The target was a bacterial DUF3850 domain-containing protein, with this sequence: MMTHNLKTLPVYFNRVWELEKQFEIRKNDRGFQTGDKLRLEEWTEKDGYTQRFIECTVKYVLHGFEGLTDGYVALGIEINSCVS

The starting antibody Fv, its heavy chain (HC) and light chain (LC) each numbered sequentially, was: VH: DVQLQESGPSLVKPSQTLSLTCSVTGDSVYKGIWSWIRKFPGNRLEYMGYVYLNDYTHYNPSLKSRISITRDTSKNQYYLDLNSVTTEDTATYYCANTTRGYWGQGTLVTVSA VL: DIVLTQSPATLSVTPGNSVSLSCRASQSIYDNLHWYQQKSHESPRLLIKFATTRMSGIPSRFSGSGSGTDFTLSINSVETEDFGMYFCQQLRTGPKTFGGGTKLEIK

A model of the two together, with the target as the first chain:
């Protein structure tokens, strides 16, 4: 089980927090697998990290799908906890 | 579908604690943002706070010394406790999950001696 | 706290005409704004979430626009059932504050 720290822009971060967005689309540069943990860290180019984060479990990995750019995956996620 | 229902006293004396219950059917309080909101005479809405996953809470700073929001996932309920009330706390109290558009019908609480 | 300023406080309109309601935030909230309608003796009704997304069952004459600090709710061809209070709410950070409201009334 691996934990992946991912920068997340406030627009998308808040949608995950509100349970509106239950997936992530990311470059598969880390070898994401079902059961892995994600730590979504709210971050902006201007201000850096805001110290808010969401912890999720990867429930599903979609790869090789025609609608995704090569090397990208869609991750189905389930929120486990959050800290602000 | 999803229903939220406030319950509790309609009259509370000054200096006492106002305690309300929100009963939720059709969805689980285990996840999501479960809020308390009140409307004062004159149509002003005040966001009081919420309880979230892992019992994380966020309170309006204007109420932070007096407010507690808790939940009981086994009963699928969440609660408001507001301490040391005054007549300024007279309002209609709503439980809500605002991003999902779920609101209770509201309950008027009057604080009077 | 993020302050939301709604204007005008009261907007009088003849049914059939179109109106725009303003909500301004004291700092950027990106698109983290909800619009509500509240009629007398009813709970608030979520019209638009995240600035532009109309909720299911809300008539297409309602639309939301804006981002950052300036937001608009538009009602094209106002109908008699549209009169009442309208509130904006921010959900970016801190308490999820409401604006002071705009009363939409018959002219």
């Amino acid at each position: 089980m691996m934990t992946h720290n991912l920068k997340t822009l406030p627009v998308y971060f808040n949608r995950v927090w509100e349970l509106e967005k239950q997936f992530e689309i990311r470059k598969n540069d880390r070898g994401f697998q079902t059961g892995d943990k994600l730590r979504l860290e709210e971050w902006t180019e201007k201000d850096g990290y805001t110290q808010r984060f969401i912890e999720c479990t990867v429930k599903y990995v979609l790869h090789g799908f025609e609608g995704l750019t090569d090397g990208y995956v869609a991750l189905g996620i389930e929120i486990n906890s959050c800290v602000s | 579908d999803v229903q939220l229902q406030e319950s509790g006293p309609s009259l509370v004396k000054p200096s006492q604690t106002l305690s309300l219950t929100c009963s939720v059917t059709g969805d689980s309080v285990y996840k999501g943002i479960w809020s308390w909101i009140r409307k004062f005479p004159g149509n002003r809405l005040e966001y009081m706070g919420y309880v979230y996953l892992n019992d994380y809470t966020h309170y309006n700073p204007s109420l932070k010394s007096r407010i507690s929001i808790t939940r009981d996932t086994s009963k699928n309920q969440y609660y408001l406790d507001l301490n040391s009330v005054t007549t300024e706390d007279t309002a209609t109290y709503y439980c809500a999950n605002t991003t999902r558009g779920y609101w209770g019908q509201g309950t008027l609480v009057t604080v009077s001696a | 706290d993020i302050v939301l300023t709604q204007s005008p406080a009261t907007l009088s309109v003849t049914p059939g005409n179109s109106v725009s309601l303003s909500c301004r935030a004291s700092q950027s909230i990106y698109d983290n704004l909800h619009w509500y309608q509240q009629k007398s003796h009813e709970s608030p009704r979520l019209l638009i979430k995240f600035a532009t997304t109309r909720m299911s069952g809300i008539p297409s004459r309602f639309s939301g626009s804006g981002s950052g600090t300036d937001f608009t709710l538009s009602i094209n061809s106002v109908e008699t059932e549209d009169f009442g209070m309208y509130f904006c709410q921010q959900l970016r950070t801190g308490p999820k504050t409401f604006g002071g409201g705009t009363k939409l009334e018959i002219k």

All structures and binding effects here were predicted by computer rather than measured.

The first mutant carried HC Y52V, in CDR-H2. The tyrosine had hydrogen-bonded to the backbone of the target's W17 and lain against W17 and C82. Placed in the starting design, which served as the reference, the substitution shifted predicted binding very unfavorably. No reliable pose emerged. Valine has neither the ring nor the hydroxyl of tyrosine, so it probably could not reach the same surface or supply the hydrogen bond.

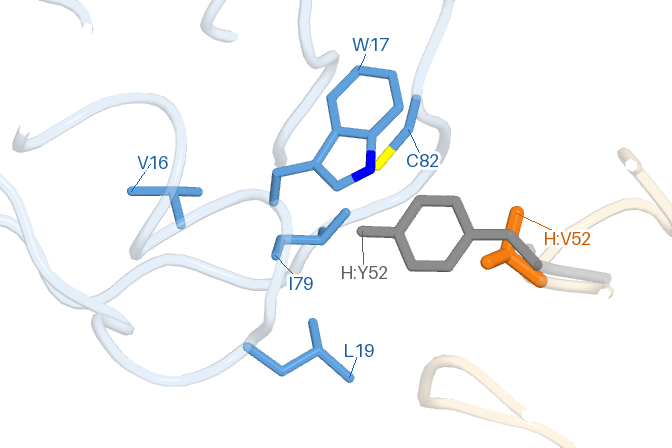
HC Y52V near target W17, L19 and C82, with the old side chain in gray, the new one in orange and target residues in blue. In every panel, a dashed line is a polar contact in that particular model; the text follows the consensus of the predictions, so the two can differ.

HC Y50W changed a nearby CDR-H2 tyrosine that only grazed the target's W17. Given this substitution, predicted binding dropped steeply, and the complex could not be modelled with confidence. Losing so faint a contact hardly explained the drop. More likely, the larger indole did not fit the available space.

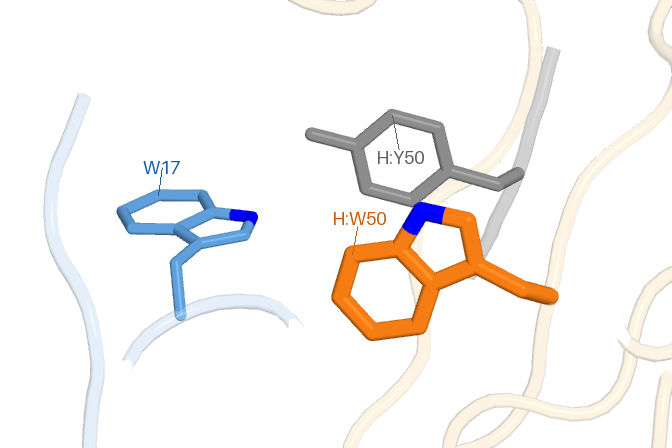
HC Y50W beside target W17.

LC D31H replaced a CDR-L1 aspartate that formed a salt bridge with the target's R15. With histidine there, the binder was predicted to hold the target far less firmly. Its placement became uncertain. Histidine cannot offer arginine a negative charge, which suggested that the ion pair mattered.

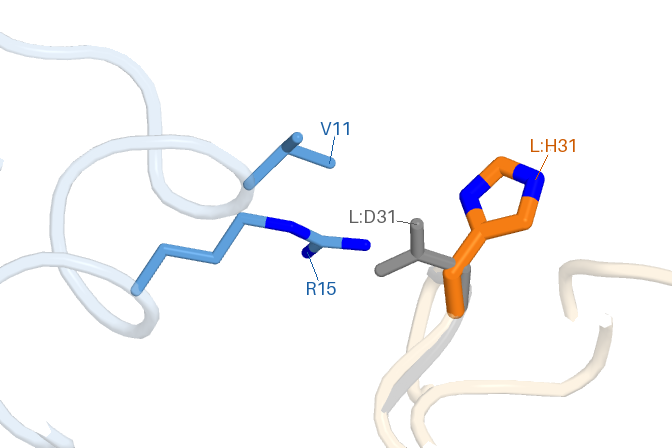
LC D31H, laid onto the earlier pose, with target V11 and R15.

HC Y50E returned to the tyrosine at the edge of the target's W17. This substitution likely made the binder neither tighter nor looser, and the reference was retained. The glutamate found no steady partner. Elsewhere, HC I33 gained contact with target L19, while HC T99 stopped packing against target E18 and E20. The ring at HC 50 appeared dispensable, although enlarging it had been costly.

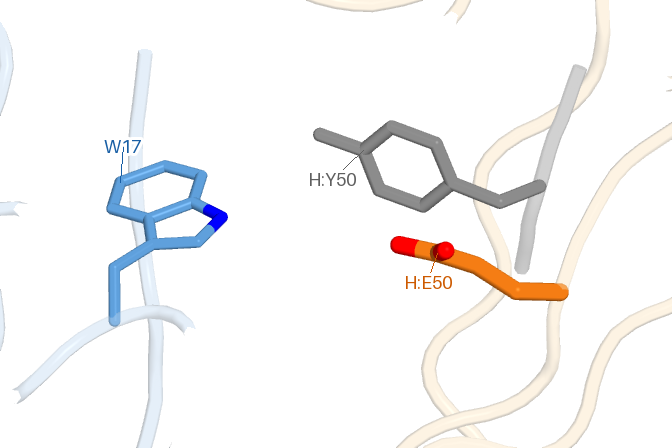
HC Y50E beside target W17.

The next mutant combined HC N54F with LC F50P. The asparagine, in CDR-H2, had rested against the target's S81, and the phenylalanine, in CDR-L2, had covered target R15, E18 and E20. Together the substitutions moved predicted binding sharply in the unfavorable direction, leaving no trustworthy pose. Proline may have removed a broad packing surface and strained its loop, or the new phenylalanine may have been too bulky. The two effects could not be separated.

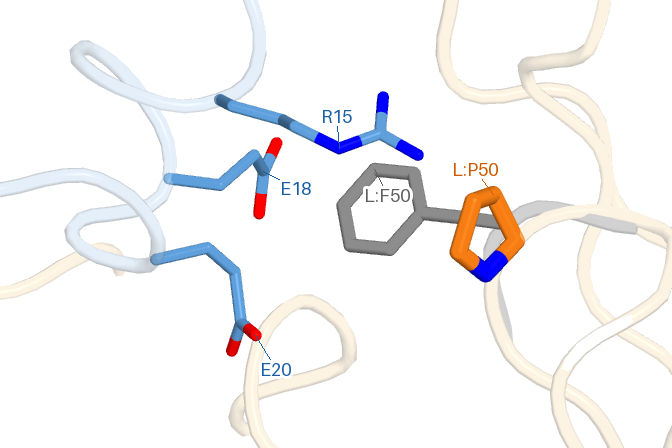
LC F50P, laid onto the earlier pose, with target R15, E18 and E20.

LC K96T altered the CDR-L3 lysine that paired with the target's E18. Computed binding fell a long way, and no dependable complex was found. Threonine is short and neutral, so the target's carboxylate was probably left without a countercharge in a region surrounded by binder residues.

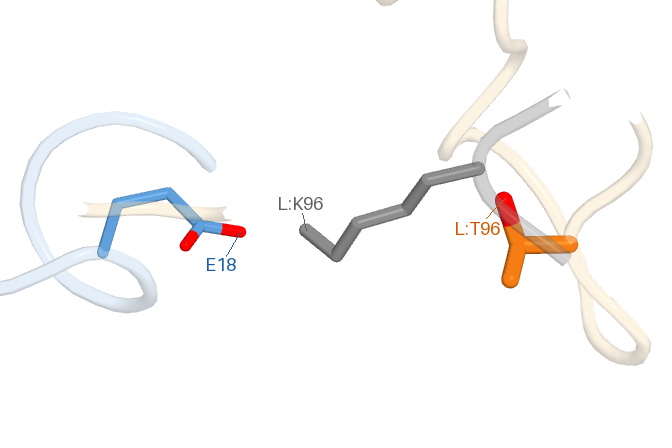
LC K96T with target E18.

LC R92F, also in CDR-L3, replaced an arginine that formed a salt bridge with the target's E42 but lay close to the positively charged target R52. With phenylalanine, the modelled binder held the target about as firmly, and the reference stayed unchanged. The ring settled against target P10. HC K31 gained a hydrogen bond to the backbone of target I79, and LC L91 lost its packing on target E18. New packing and relief from repulsion may have roughly offset the missing salt bridge.

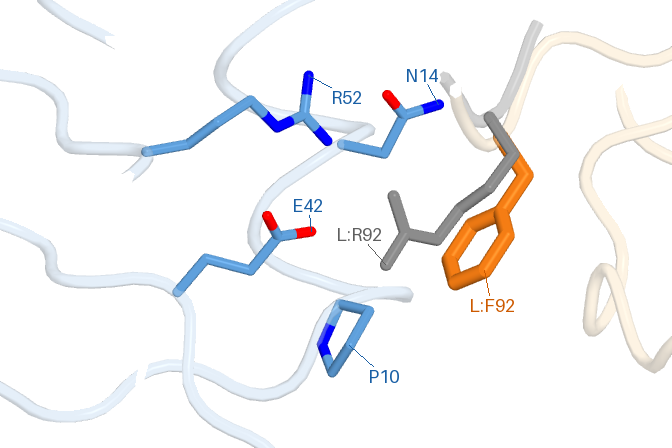
LC R92F among target P10, N14, E42 and R52.

LC N32A shortened a CDR-L1 asparagine that both touched and hydrogen-bonded to the target's N14. The substitution likely made the binder tighter, and this mutant became the reference. Alanine only brushed target N14. LC L91 lost its backbone hydrogen bond to that residue and its packing on target E18, and HC T99 lost contact with target E20. These losses did not explain the gain. Possibly the asparagine had crowded the site, or its hydrogen bond had not repaid the cost of shedding water.

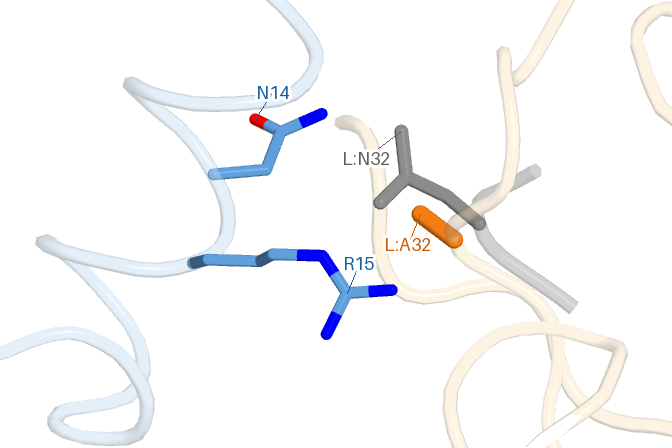
LC N32A with target N14 and R15.

LC R92I was made in this new background, where the arginine still paired with the target's E42, sat near target R52 and hydrogen-bonded to it through the backbone. The substitution shifted predicted binding unfavorably and was not kept. Isoleucine preserved the backbone bond and packed against target N14, but the salt bridge was gone. Unlike phenylalanine, it did not pack on target P10, so it may have offered too little in exchange, although the two were tested in different backgrounds.

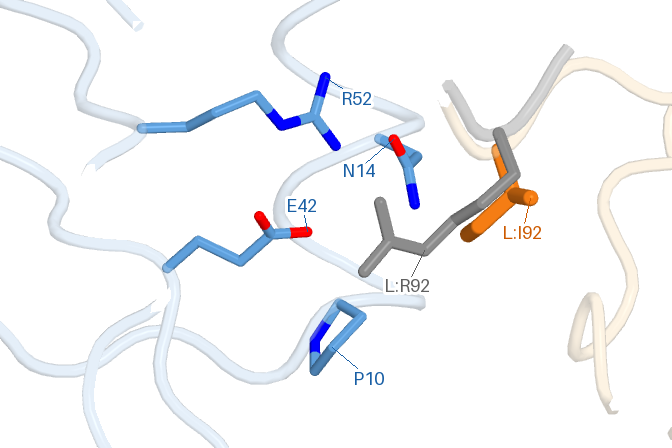
LC R92I among target P10, N14, E42 and R52.

HC Y50R put a long, positive side chain in place of the tyrosine that skimmed the target's W17. Predicted binding dropped, and the reference stood. The arginine did form a salt bridge with target E18 and a hydrogen bond to the backbone of target W17, and HC I33, L53 and Y56 picked up packing contacts. However, HC K31 lost its salt bridge with target E78, HC Y52 left target C82, and HC L53 left target I79. As with tryptophan, a side chain needing more room probably disturbed its neighbors, whereas the smaller glutamate had been tolerated.

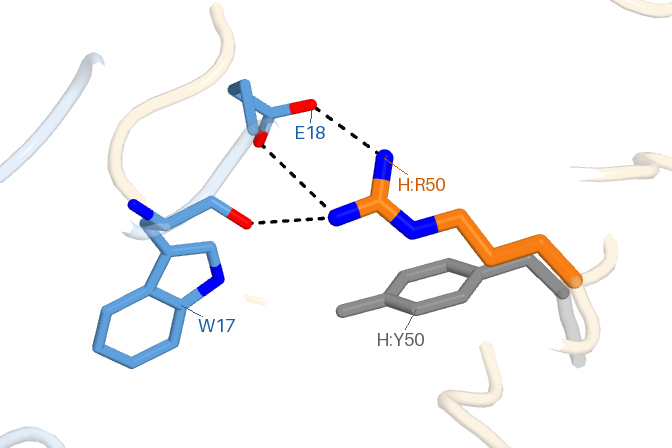
HC Y50R with target W17 and E18, the old binder laid onto the new pose.

LC F50E changed, this time on its own, the phenylalanine that had spread across the target's R15, E18 and E20. The binder was predicted to hold the target much less firmly, and no convincing pose was obtained. Glutamate would have brought a negative charge close to two acidic residues. Both this mutant and the earlier proline mutant also lacked the ring, consistent with a need for a broad, uncharged surface here.

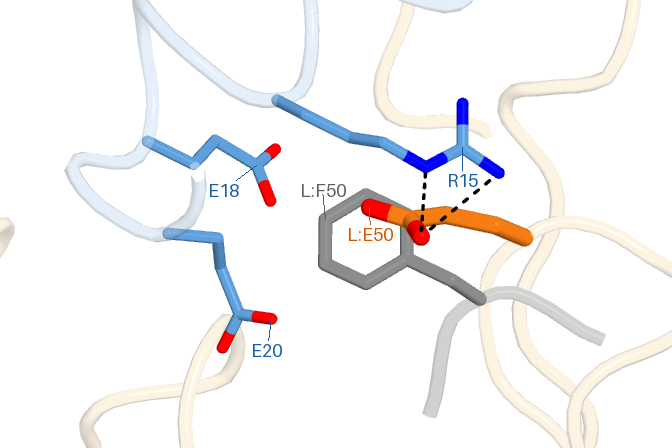
LC F50E with target R15, E18 and E20.

HC Y56H replaced a CDR-H2 tyrosine that hydrogen-bonded to S84, the target's C-terminal residue. The substitution likely gave a tighter binder and was adopted into the reference alongside LC N32A. Histidine packed against target S81 instead, while HC I33 gained contact with target L19 and HC H58 with target W17. The smaller ring may have let the heavy chain settle against these hydrophobic residues, outweighing a hydrogen bond to a chain end.

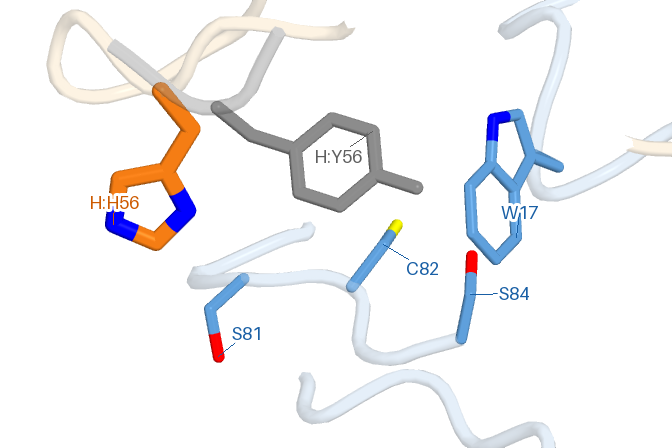
HC Y56H with target W17, S81, C82 and S84.

LC D31I revisited the aspartate, which in the current reference touched the target's V11 as well as pairing with target R15. Placed there, isoleucine shifted predicted binding very unfavorably, and the pose could no longer be trusted. A hydrophobic side chain might have suited the neighboring valine, but like histidine it could not neutralize the arginine. The two results together pointed to the negative charge as the important feature.

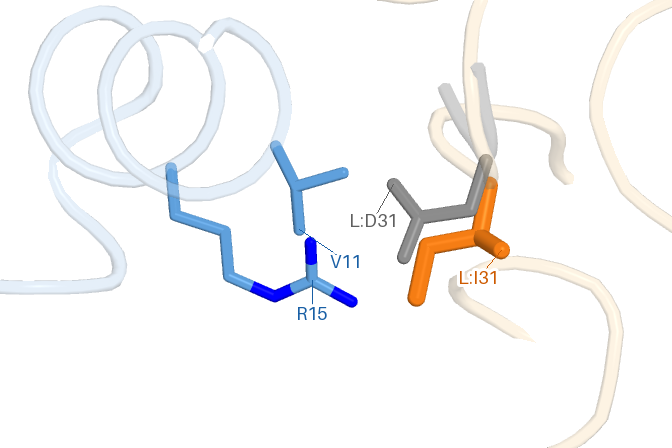
LC D31I, laid onto the earlier pose, with target V11 and R15.

HC I33P changed a CDR-H1 isoleucine that lay against the target's E18 and L19. Given proline, computed binding declined, so isoleucine was kept. Proline reached only E18 of that pair, and HC H56 and H58 lost their contacts with target S81 and W17, respectively. New contacts from HC T99 to target E18 and from HC R100 to the backbone of target L19 apparently did not compensate. The shorter, more rigid residue seemed to undo the packing gained with HC Y56H.

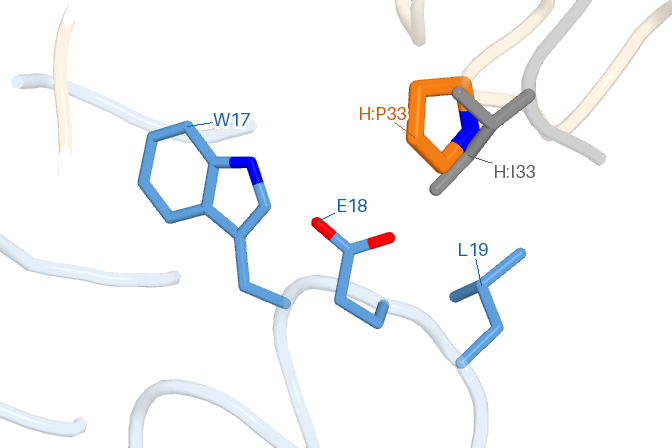
HC I33P with target W17, E18 and L19.

Another mutant paired HC L53I with LC R92Q. The leucine, in CDR-H2, had packed against the target's L19 and I79. The arginine had its salt bridge to target E42, along with its backbone hydrogen bond and like-charge approach to target R52. With both substitutions, the binder was predicted to hold the target more firmly, and it became the reference.

Isoleucine kept the leucine's partners. Glutamine retained the backbone bond and hydrogen-bonded to target N14 and E42. LC Y30 gained packing on target T44 and a hydrogen bond to target D47, while LC F50 traded target E20 for N14. A neutral amide plausibly satisfied E42 without repelling R52, a combination that arginine, phenylalanine and isoleucine could not offer. Neither substitution was tested alone, however, so the credit belonged to the pair.

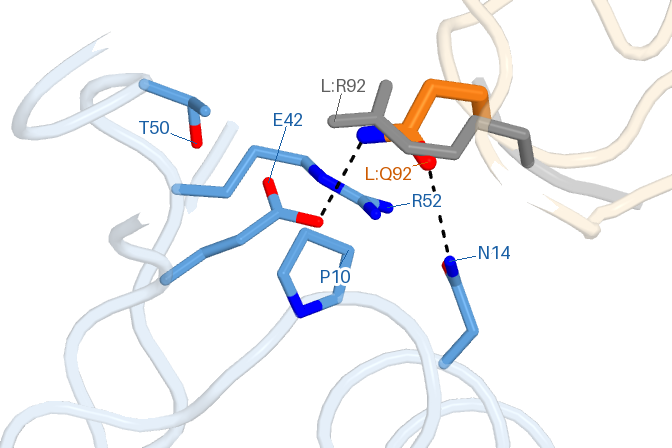
LC R92Q among target P10, N14, E42, T50 and R52.

HC I53F was then combined with LC Y30I. The isoleucine had contacted the target's L19 and I79, and the CDR-L1 tyrosine had packed on target P10 and T44 and hydrogen-bonded to target D47. The pair likely made the binder far looser than the reference and was discarded. Phenylalanine kept both contacts and added target N80, and LC F50 regained target E20, but LC I30 touched only target P10. Losing the tyrosine's reach and hydroxyl was a plausible cause, though crowding by the phenylalanine could not be excluded.

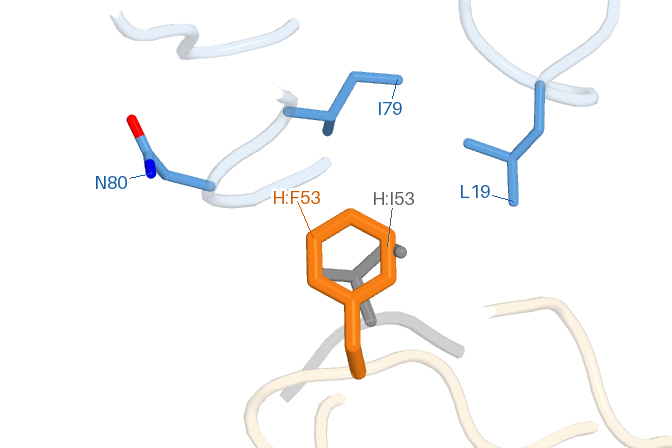
HC I53F with target L19, I79 and N80.

The best design therefore carried HC L53I and Y56H with LC N32A and R92Q. It had a confidently modelled interface and was predicted to bind far better than the starting design. Its sequence was: VH: DVQLQESGPSLVKPSQTLSLTCSVTGDSVYKGIWSWIRKFPGNRLEYMGYVYINDHTHYNPSLKSRISITRDTSKNQYYLDLNSVTTEDTATYYCANTTRGYWGQGTLVTVSA VL: DIVLTQSPATLSVTPGNSVSLSCRASQSIYDALHWYQQKSHESPRLLIKFATTRMSGIPSRFSGSGSGTDFTLSINSVETEDFGMYFCQQLQTGPKTFGGGTKLEIK

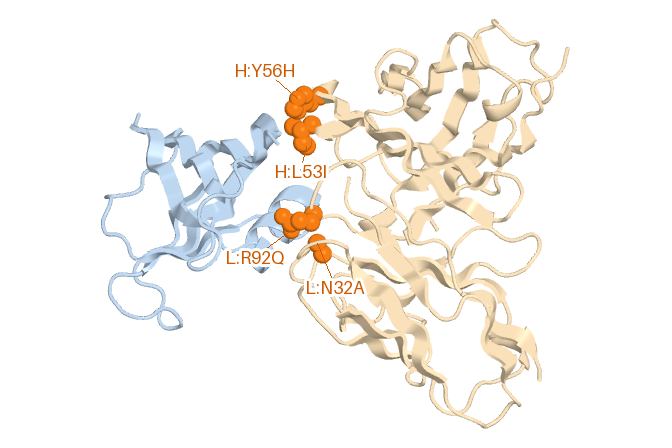
The whole final complex, with the target in pale blue, the binder in pale orange and side chains that differ from the start as orange spheres.

Overall, the predictions favored a binder that met the target's helical R15 and E18 with opposite charges, from aspartate at LC 31 and lysine at LC 96, and covered them with an aromatic ring at LC 50. Around target W17, L19, I79 and C82, they favored tyrosine at HC 52 and branched hydrophobic residues at HC 33 and HC 53. Salt bridges from HC K31 to target E78 and from LC K49 to target E20 were also present in the best design, but were never tested directly.

Smaller side chains were preferred at two positions, alanine at LC 32 and histidine at HC 56. With less certainty, because they were judged in paired changes, the predictions supported glutamine at LC 92 near target E42 and R52, and tyrosine at LC 30 reaching target T44 and D47. They disfavored removing either central charge, shrinking HC Y52, placing an acid at LC 50 or proline at HC 33, and putting tryptophan or arginine at HC 50, even when the arginine added a salt bridge.